Student: The target is ferrous iron transport protein A from Agrococcus.

Target sequence: MAIMSSTQRGTAPRAAHVATRRVRDDLWRVVSASGLALGYIARVEGPGGPAFESRRLLPGGTTLLPIGRGWSLDDALACFTGP

Starting nanobody, numbered sequentially: EVQLVESGGGLVQPGGSLRLSCAASGRTSSINHMAWFRQAPGQEREFVAGISWSDGRTLYADSVRGRFTNSRDNSKNTLYLQMNSLRAEDTAVYYCAASRSDLLTDLLFKENADYWGQGTLVTVSS

The two are predicted to dock like this:
């Protein structure tokens, strides 16, 4: 699991406005500071081994749009702090 | 434990209406959200409509928004789905689901439902 480098994420000033809450062993809910669900992160199998896929919940709907992958939860969480 | 029993399915022509019911019984005080899912042949079970049991907030799949309405009767622990303007693509087995999760959007994932009903068949055919 050397690919799970995660320490450069949790201290970024703008990233402090999102958080994760684990809902299953392989699924995390991404929430804003107000508790609004922004999307989900799922642990998935990828070509280089396990990865974390970010899925944005589109406004007003039920569509979960894949928006990126990372080797750690923190890397995947960064997908929710940018456009 | 919680038991969910659906009813109200049937055969209807395109453009028609049906009302589904889901009666909940047992230890229902632990339920925070309820939802309808549906499954057409050869497809995965998909979210249709959900409702927060405490405050009545609703969530609808884009394919049904404006045509289907979730509602509840807390005195009877019953969830309703009013389906209007039915189309052939609405043909499916409709399942009631309930969740102890603290957010309704967790029910967008069928794996987060804690309880399921047996399903009721809706066929939309001319």
């Amino acid at each position: 699991m050397a690919i799970m480098s995660s320490t450069q994420r949790g201290t970024a000033p703008r990233a402090a406005h999102v958080a994760t809450r684990r809902v299953r062993d392989d699924l995390w809910r991404v929430v804003s500071a107000s508790g609004l669900a922004l999307g989900y992160i799922a642990r998935v199998e990828g070509p280089g081994g396990p990865a974390f896929e970010s899925r944005r919940l589109l406004p007003g709907g039920t569509t979960l749009l894949p928006i990126g992958r990372g080797w750690s939860l923190d890397d995947a969480l960064a997908c929710f702090t940018g456009p | 434990e919680v038991q969910l029993v659906e009813s109200g399915g049937g055969l209807v022509q395109p453009g028609g209406s049906l009302r589904l019911s889901c009666a909940a019984s047992g230890r229902t005080s632990s339920i925070n959200h309820m939802a309808w899912f549906r499954q057409a042949p050869g497809q995965e079970r998909e979210f249709v409509a959900g409702i927060s049991w405490s405050d009545g907030r609703t969530l609808y799949a884009d394919s049904v928004r404006g045509r289907f309405t979730n509602s509840r009767d807390n005195s009877k622990n019953t969830l309703y789905l009013q389906m209007n303007s039915l189309r052939a693509e609405d043909t499916a087995v409709y399942y009631c689901a309930a969740s102890r999760s603290d957010l309704l959007t967790d029910l967008l994932f069928k794996e987060n439902a804690d309880y399921w009903g047996q399903g009721t068949l809706v066929t939309v055919s001319s």

Tutor: All structures and binding effects here are computed predictions, not experimental measurements.

Student: What does Ser101Gln/Asp102Val/Thr105Ile/Asp106Val do in the nanobody's CDR3?

Tutor: It gives a poorer predicted binder. In the template, our running best, Ser101 grazes target Arg29, Asp102 forms salt bridges with target Arg21 and Arg29, and Asp106 pairs with Arg29. Thr105 and Asp106 also hydrogen-bond to target Tyr40. The mutant cannot be placed reliably, perhaps because greasy side chains replace polar ones.

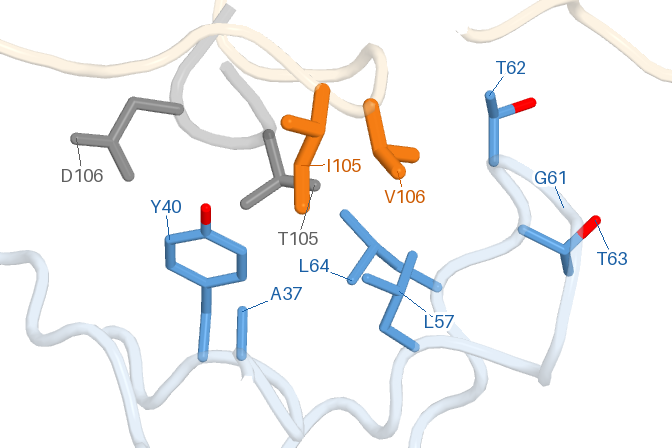
Asp106Val and Thr105Ile are overlaid on the template pose near target Tyr40 and Leu57, with old side chains gray, new ones orange and target residues blue. Here and below, any dashes link polar atoms that lie close in one sampled model; the text counts only contacts that most of the models share.

Student: And Asp102Phe/Leu103Pro/Asp106Glu/Glu111Asp?

Tutor: This is predicted to be damaging. It alters both aspartates, plus Leu103, which rests against target Arg29, and Glu111, which lies against target Arg24. The new contacts are uncertain, and no single replacement can be blamed.

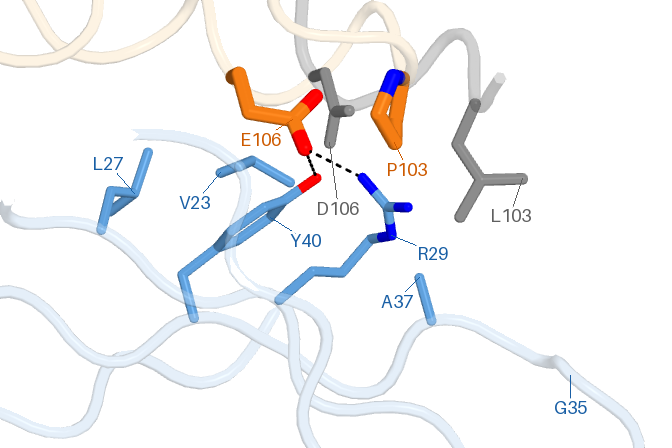
Asp106Glu and Leu103Pro are shown with target Arg29, Ala37 and Tyr40.

Student: How about Leu103Val/Asp106Tyr/Leu108Phe/Phe109Trp?

Tutor: It is inferior by the score, with no dependable pose. The template's Leu108 touches target Thr62, and Phe109 nestles against target Leu27, Tyr40 and Leu64. Bigger rings may crowd these sites, and Asp106's charge is gone too.

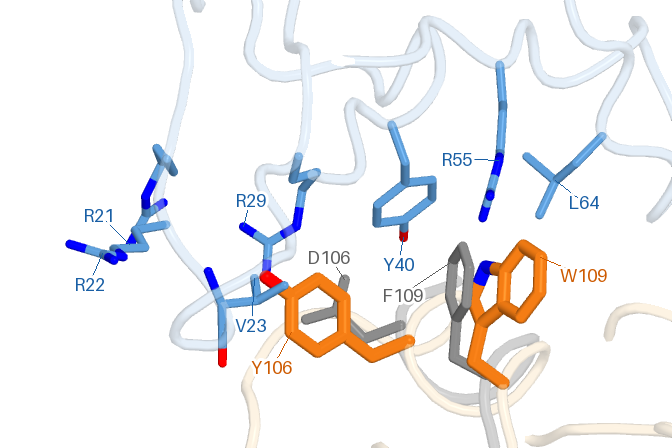
Phe109Trp and Asp106Tyr are overlaid on the template pose near target Arg29, Tyr40 and Leu64.

Student: What about Leu108Ile alone?

Tutor: That is expected to enhance affinity, and it becomes the template. Both side chains touch target Thr62, so the contacts don't explain the gain, though isoleucine's earlier branching may fit more snugly.

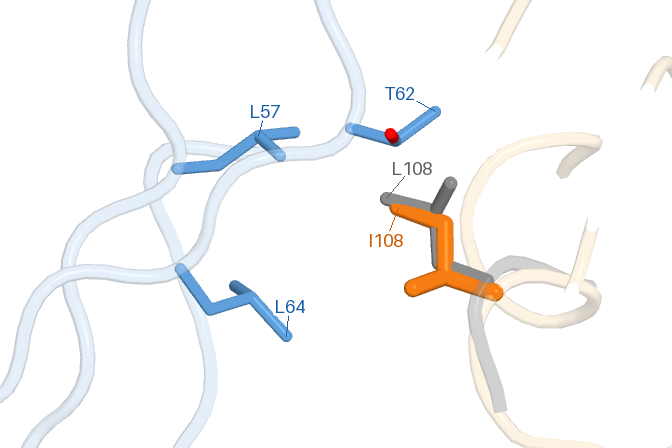
Leu108Ile is shown with target Leu57, Thr62 and Leu64.

Student: How does Leu103Gly/Asp106Ala fare?

Tutor: It is predicted to bind much more weakly, and its placement is unclear. Glycine lacks the side chain that lay against target Arg29 and Ala37, while alanine cannot make aspartate's salt bridge.

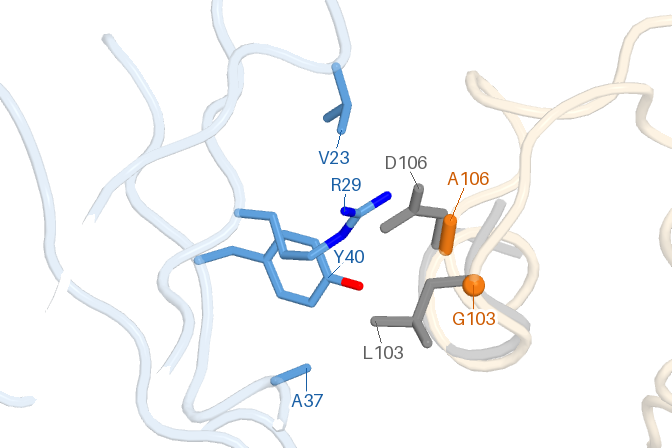
Asp106Ala and Leu103Gly are overlaid on the template pose near target Arg29, Ala37 and Tyr40.

Student: And Asp106Trp?

Tutor: It is a far poorer predicted binder, without a trustworthy pose. A bulky neutral ring presumably cannot substitute for a small carboxylate engaging target Arg29 and Tyr40.

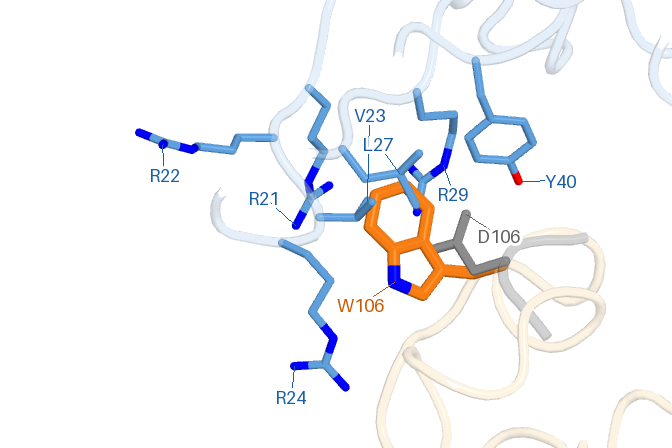
Asp106Trp is overlaid on the template pose near target Val23, Arg29 and Tyr40.

Student: What happens with Phe109His?

Tutor: Affinity is expected to fall. The binding arrangement becomes uncertain, but a smaller, more polar ring probably suits target Leu27, Tyr40 and Leu64 less well than phenylalanine does.

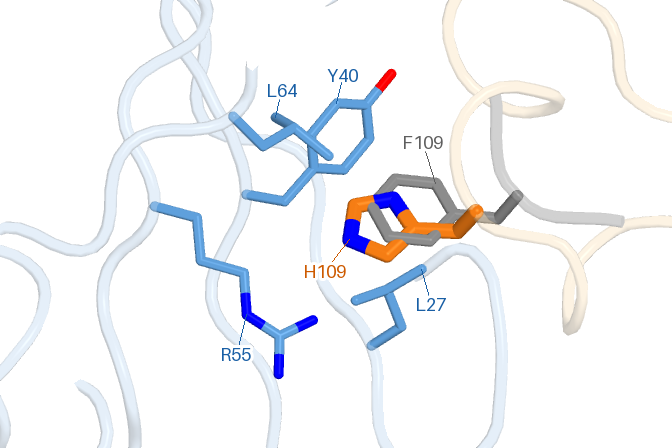
Phe109His is shown with target Leu27, Tyr40 and Leu64.

Student: And Asp106Glu by itself?

Tutor: It is predicted to be severely damaging, and no reliable pose emerges. The charge is retained, so the bonds to target Arg29 and Tyr40 seem to need aspartate's exact reach.

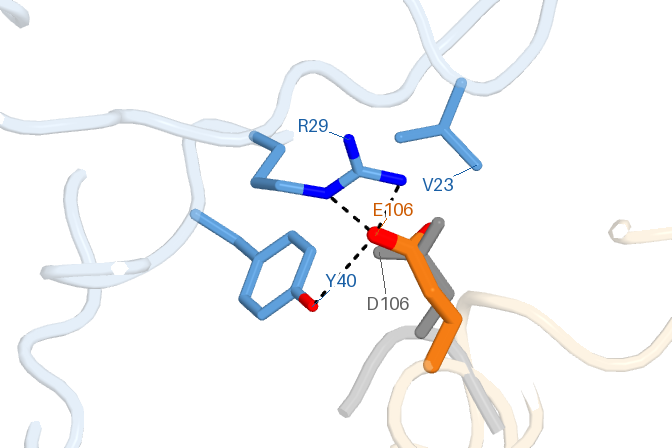
Asp106Glu is shown with target Val23, Arg29 and Tyr40.

Student: What does Asp102Asn/Asn112Val give?

Tutor: A far better predicted binder, which becomes the template. Asn102 trades the salt bridges for a hydrogen bond to target Arg29. Where Asn112 hydrogen-bonded to target Arg24, Val112 bonds through its backbone and adds nonpolar contact. Asp106 also settles against target Tyr40. The credit cannot be divided, but the charge at 102 appears dispensable.

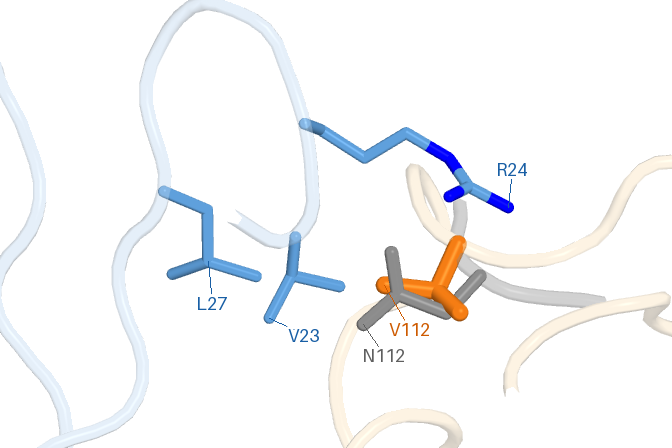
Asn112Val is shown with target Val23, Arg24 and Leu27.

Student: What about Asn102His/Thr105Gln/Ile108Val/Phe109Arg?

Tutor: That is far inferior by the score and cannot be positioned with confidence. It changes residues meeting target Arg29, Tyr40, Leu57 and Thr62. Arg109 is one suspect, bringing positive charge to a largely hydrophobic patch near target Arg55.

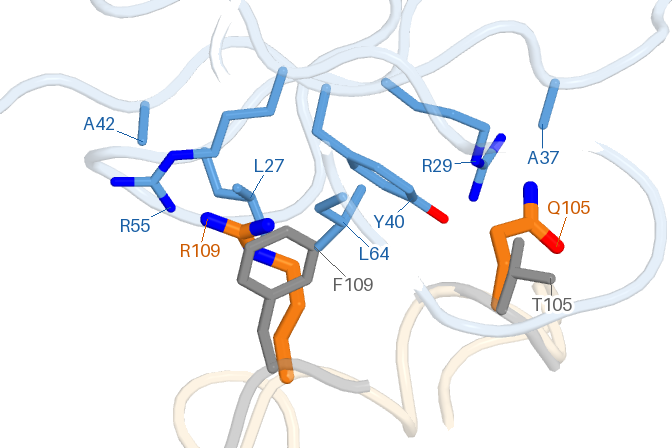
Phe109Arg and Thr105Gln are overlaid on the template pose near target Leu27, Tyr40 and Arg55.

Student: And Arg100Glu?

Tutor: It is predicted to be tolerated, with no real change, so the template stays. Neither side chain at this CDR3 position consistently reaches the target, which may be why reversing the charge matters little.

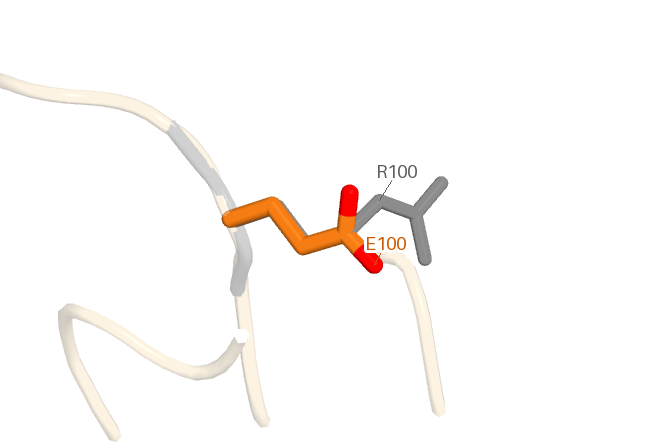
Arg100Glu is shown with no target residue near enough to draw.

Student: How does Thr105Glu/Phe109Tyr compare?

Tutor: It is predicted to bind more tightly and is carried forward. Glu105 loses threonine's side-chain hydrogen bond to target Tyr40, but keeps the backbone bond and the contact with target Leu57. Tyr109 preserves the ring's packing and adds a hydrogen bond to target Arg55. That hydroxyl plausibly helps, though its effect isn't isolated.

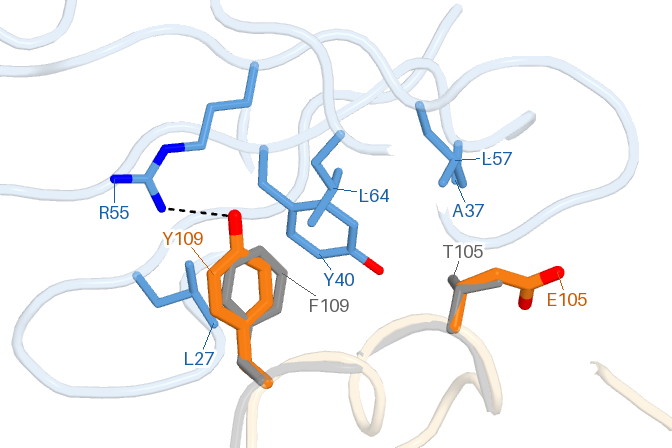
Phe109Tyr and Thr105Glu are shown with target Tyr40, Arg55 and Leu57.

Student: And Arg57Ser/Leu103Tyr?

Tutor: Predicted affinity is about unchanged, so neither is adopted here. Binder position 57, in CDR2, has no lasting contact either way. Leu103 touches target Arg29, whereas Tyr103 also covers target Val31, Gly35 and Ala37 and hydrogen-bonds to Gly35's backbone. The contacts don't explain why this yields no gain.

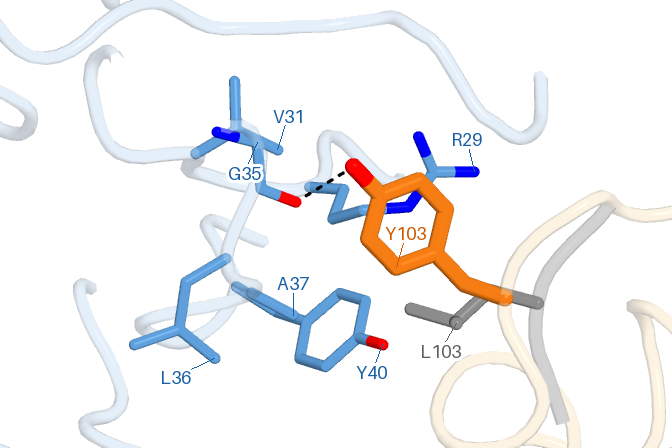
Leu103Tyr is shown with target Arg29, Val31, Gly35 and Ala37.

Student: What about Leu103Glu/Asp114Asn?

Tutor: This is expected to reduce affinity. Glu103 lies against target Arg29 as leucine did, without forming a salt bridge. Asn114, in CDR3, gives up the template's salt bridge to target Arg24. Val112's backbone bond to that arginine also disappears, although Glu111 now leans on it. A loosened hold on Arg24 is a likely cause.

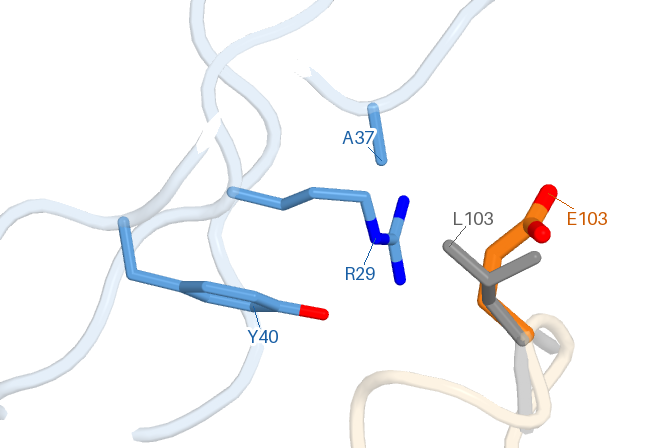
Leu103Glu is shown with target Arg29, Ala37 and Tyr40.

Student: And Ser52Arg, in CDR2?

Tutor: It is neutral by the score, leaving the template as it is. Neither serine nor arginine engages the target persistently.

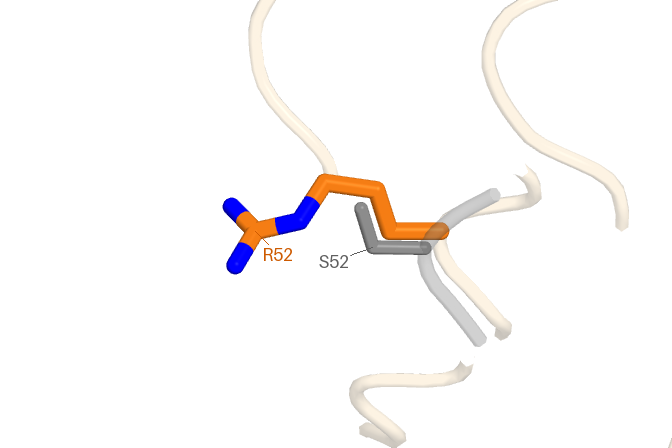
Ser52Arg is shown with no target residue near enough to draw.

Student: What does Ser99Pro/Tyr109Phe do?

Tutor: It is predicted to bind far more weakly. Pro99 loses serine's faint touch on target Arg24. Phe109 keeps the packing but drops the hydrogen bond to target Arg55, while Ile108 gains contact with target Leu64. Earlier templates managed with phenylalanine, so proline may contribute by distorting CDR3.

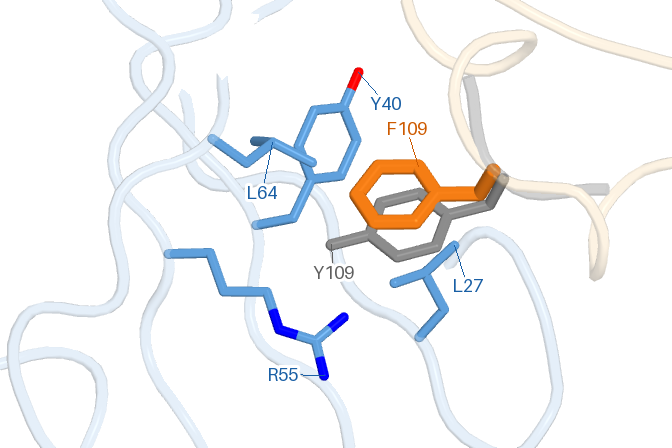
Tyr109Phe is shown with target Leu27, Tyr40, Arg55 and Leu64.

Student: And Leu59Tyr/Glu105Pro?

Tutor: That is predicted to be highly damaging, and the pose is unresolved. Leu59, in CDR2, sits against target Gly61 and Thr62, where tyrosine may be too large. Proline lacks an amide hydrogen and restricts the backbone, which could break position 105's bond to target Tyr40.

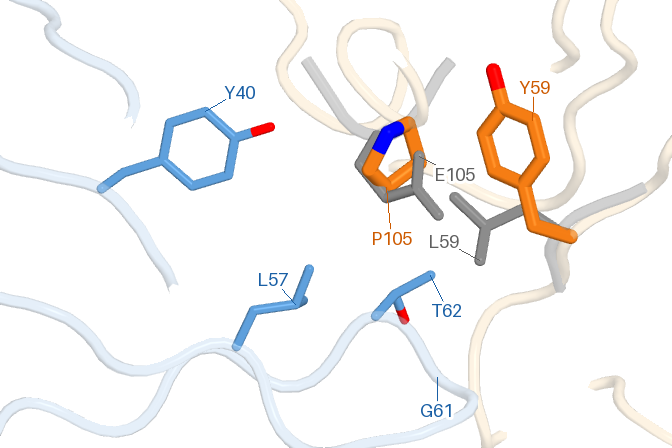
Glu105Pro and Leu59Tyr are overlaid on the template pose near target Tyr40, Leu57 and Thr62.

Student: How about Leu59Ser/Asn102Phe/Tyr109Ile/Asp114Glu?

Tutor: It is a much poorer predicted binder, with doubtful placement. Asn102 only brushes target Arg29 by now, so the likelier causes are the smaller side chain at 59, the missing ring and hydroxyl at 109, or the longer acid facing target Arg24.

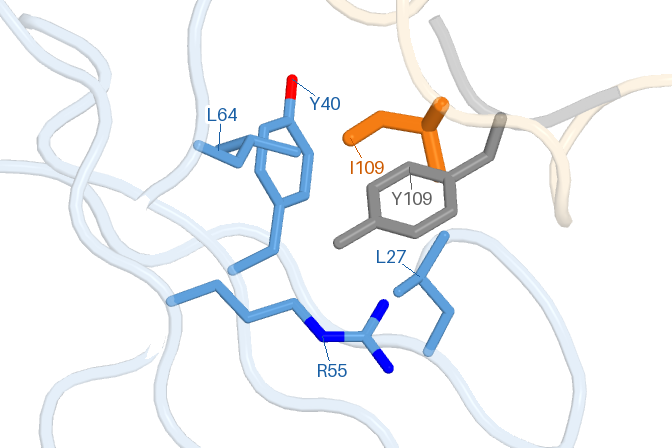
Tyr109Ile is shown with target Leu27, Tyr40, Arg55 and Leu64.

Student: And His33Asn/Ser52Arg/Arg100Glu/Leu103Tyr?

Tutor: The combination is predicted to be advantageous and becomes the template. Tyr103 again extends from target Arg29 to Val31, Gly35 and Ala37, bonding to Gly35's backbone, while Val112 loses its packing against target Arg24. Binder positions 33, in CDR1, 52 and 100 have no persistent contacts before or after. Only His33Asn is new, and the others appeared in neutral mutants, so the source of the gain is unclear.

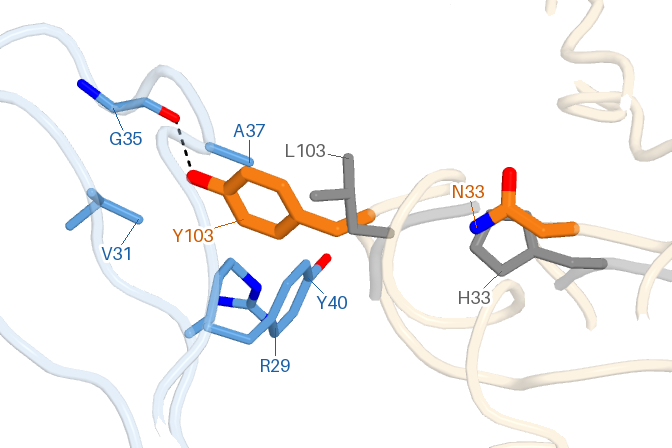
Leu103Tyr and His33Asn are shown with target Arg29, Val31, Gly35 and Ala37.

Student: Which design is best overall?

Tutor: That one, carrying His33Asn/Ser52Arg/Arg100Glu/Asp102Asn/Leu103Tyr/Thr105Glu/Leu108Ile/Phe109Tyr/Asn112Val. It is a far better predicted binder than the start, with a confidently modelled interface.

Its sequence: EVQLVESGGGLVQPGGSLRLSCAASGRTSSINNMAWFRQAPGQEREFVAGIRWSDGRTLYADSVRGRFTNSRDNSKNTLYLQMNSLRAEDTAVYYCAASESNYLEDLIYKEVADYWGQGTLVTVSS

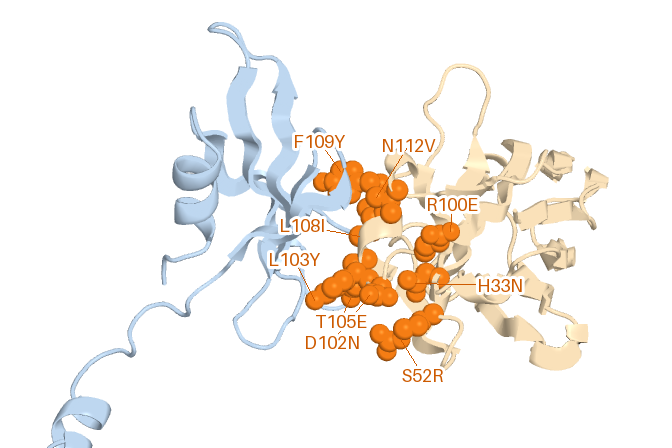
The whole complex shows the target in pale blue, the binder in pale orange and side chains differing from the start as orange spheres.

Student: So what does this target want from a binder?

Tutor: The predictions favor a CDR3 that meets the target's arginines precisely and covers the nonpolar surface around them. Binder position 106 wants aspartate, engaging target Arg29 and Tyr40. Position 109 suits an aromatic ring against target Leu27, Tyr40 and Leu64, with tyrosine also reaching Arg55. Target Arg24 is held by the binder's Asp114 and the backbones of Glu111 and Val112.

Position 105 accepts threonine or glutamate, keeping its backbone bond to target Tyr40. Position 103 takes leucine or tyrosine against target Arg29, and 102 need not be acidic. The binder's Ile108, Leu59 and framework Phe47 supply hydrophobic contact with target Thr62, while framework Asp62 and Arg65 hydrogen-bond to target Thr63 and Gly60, respectively.

The predictions argue against replacing Asp106, even with glutamate, or putting histidine at 109. On the weaker evidence of combined replacements, they also disfavor new prolines in CDR3 and losing the acid at 114.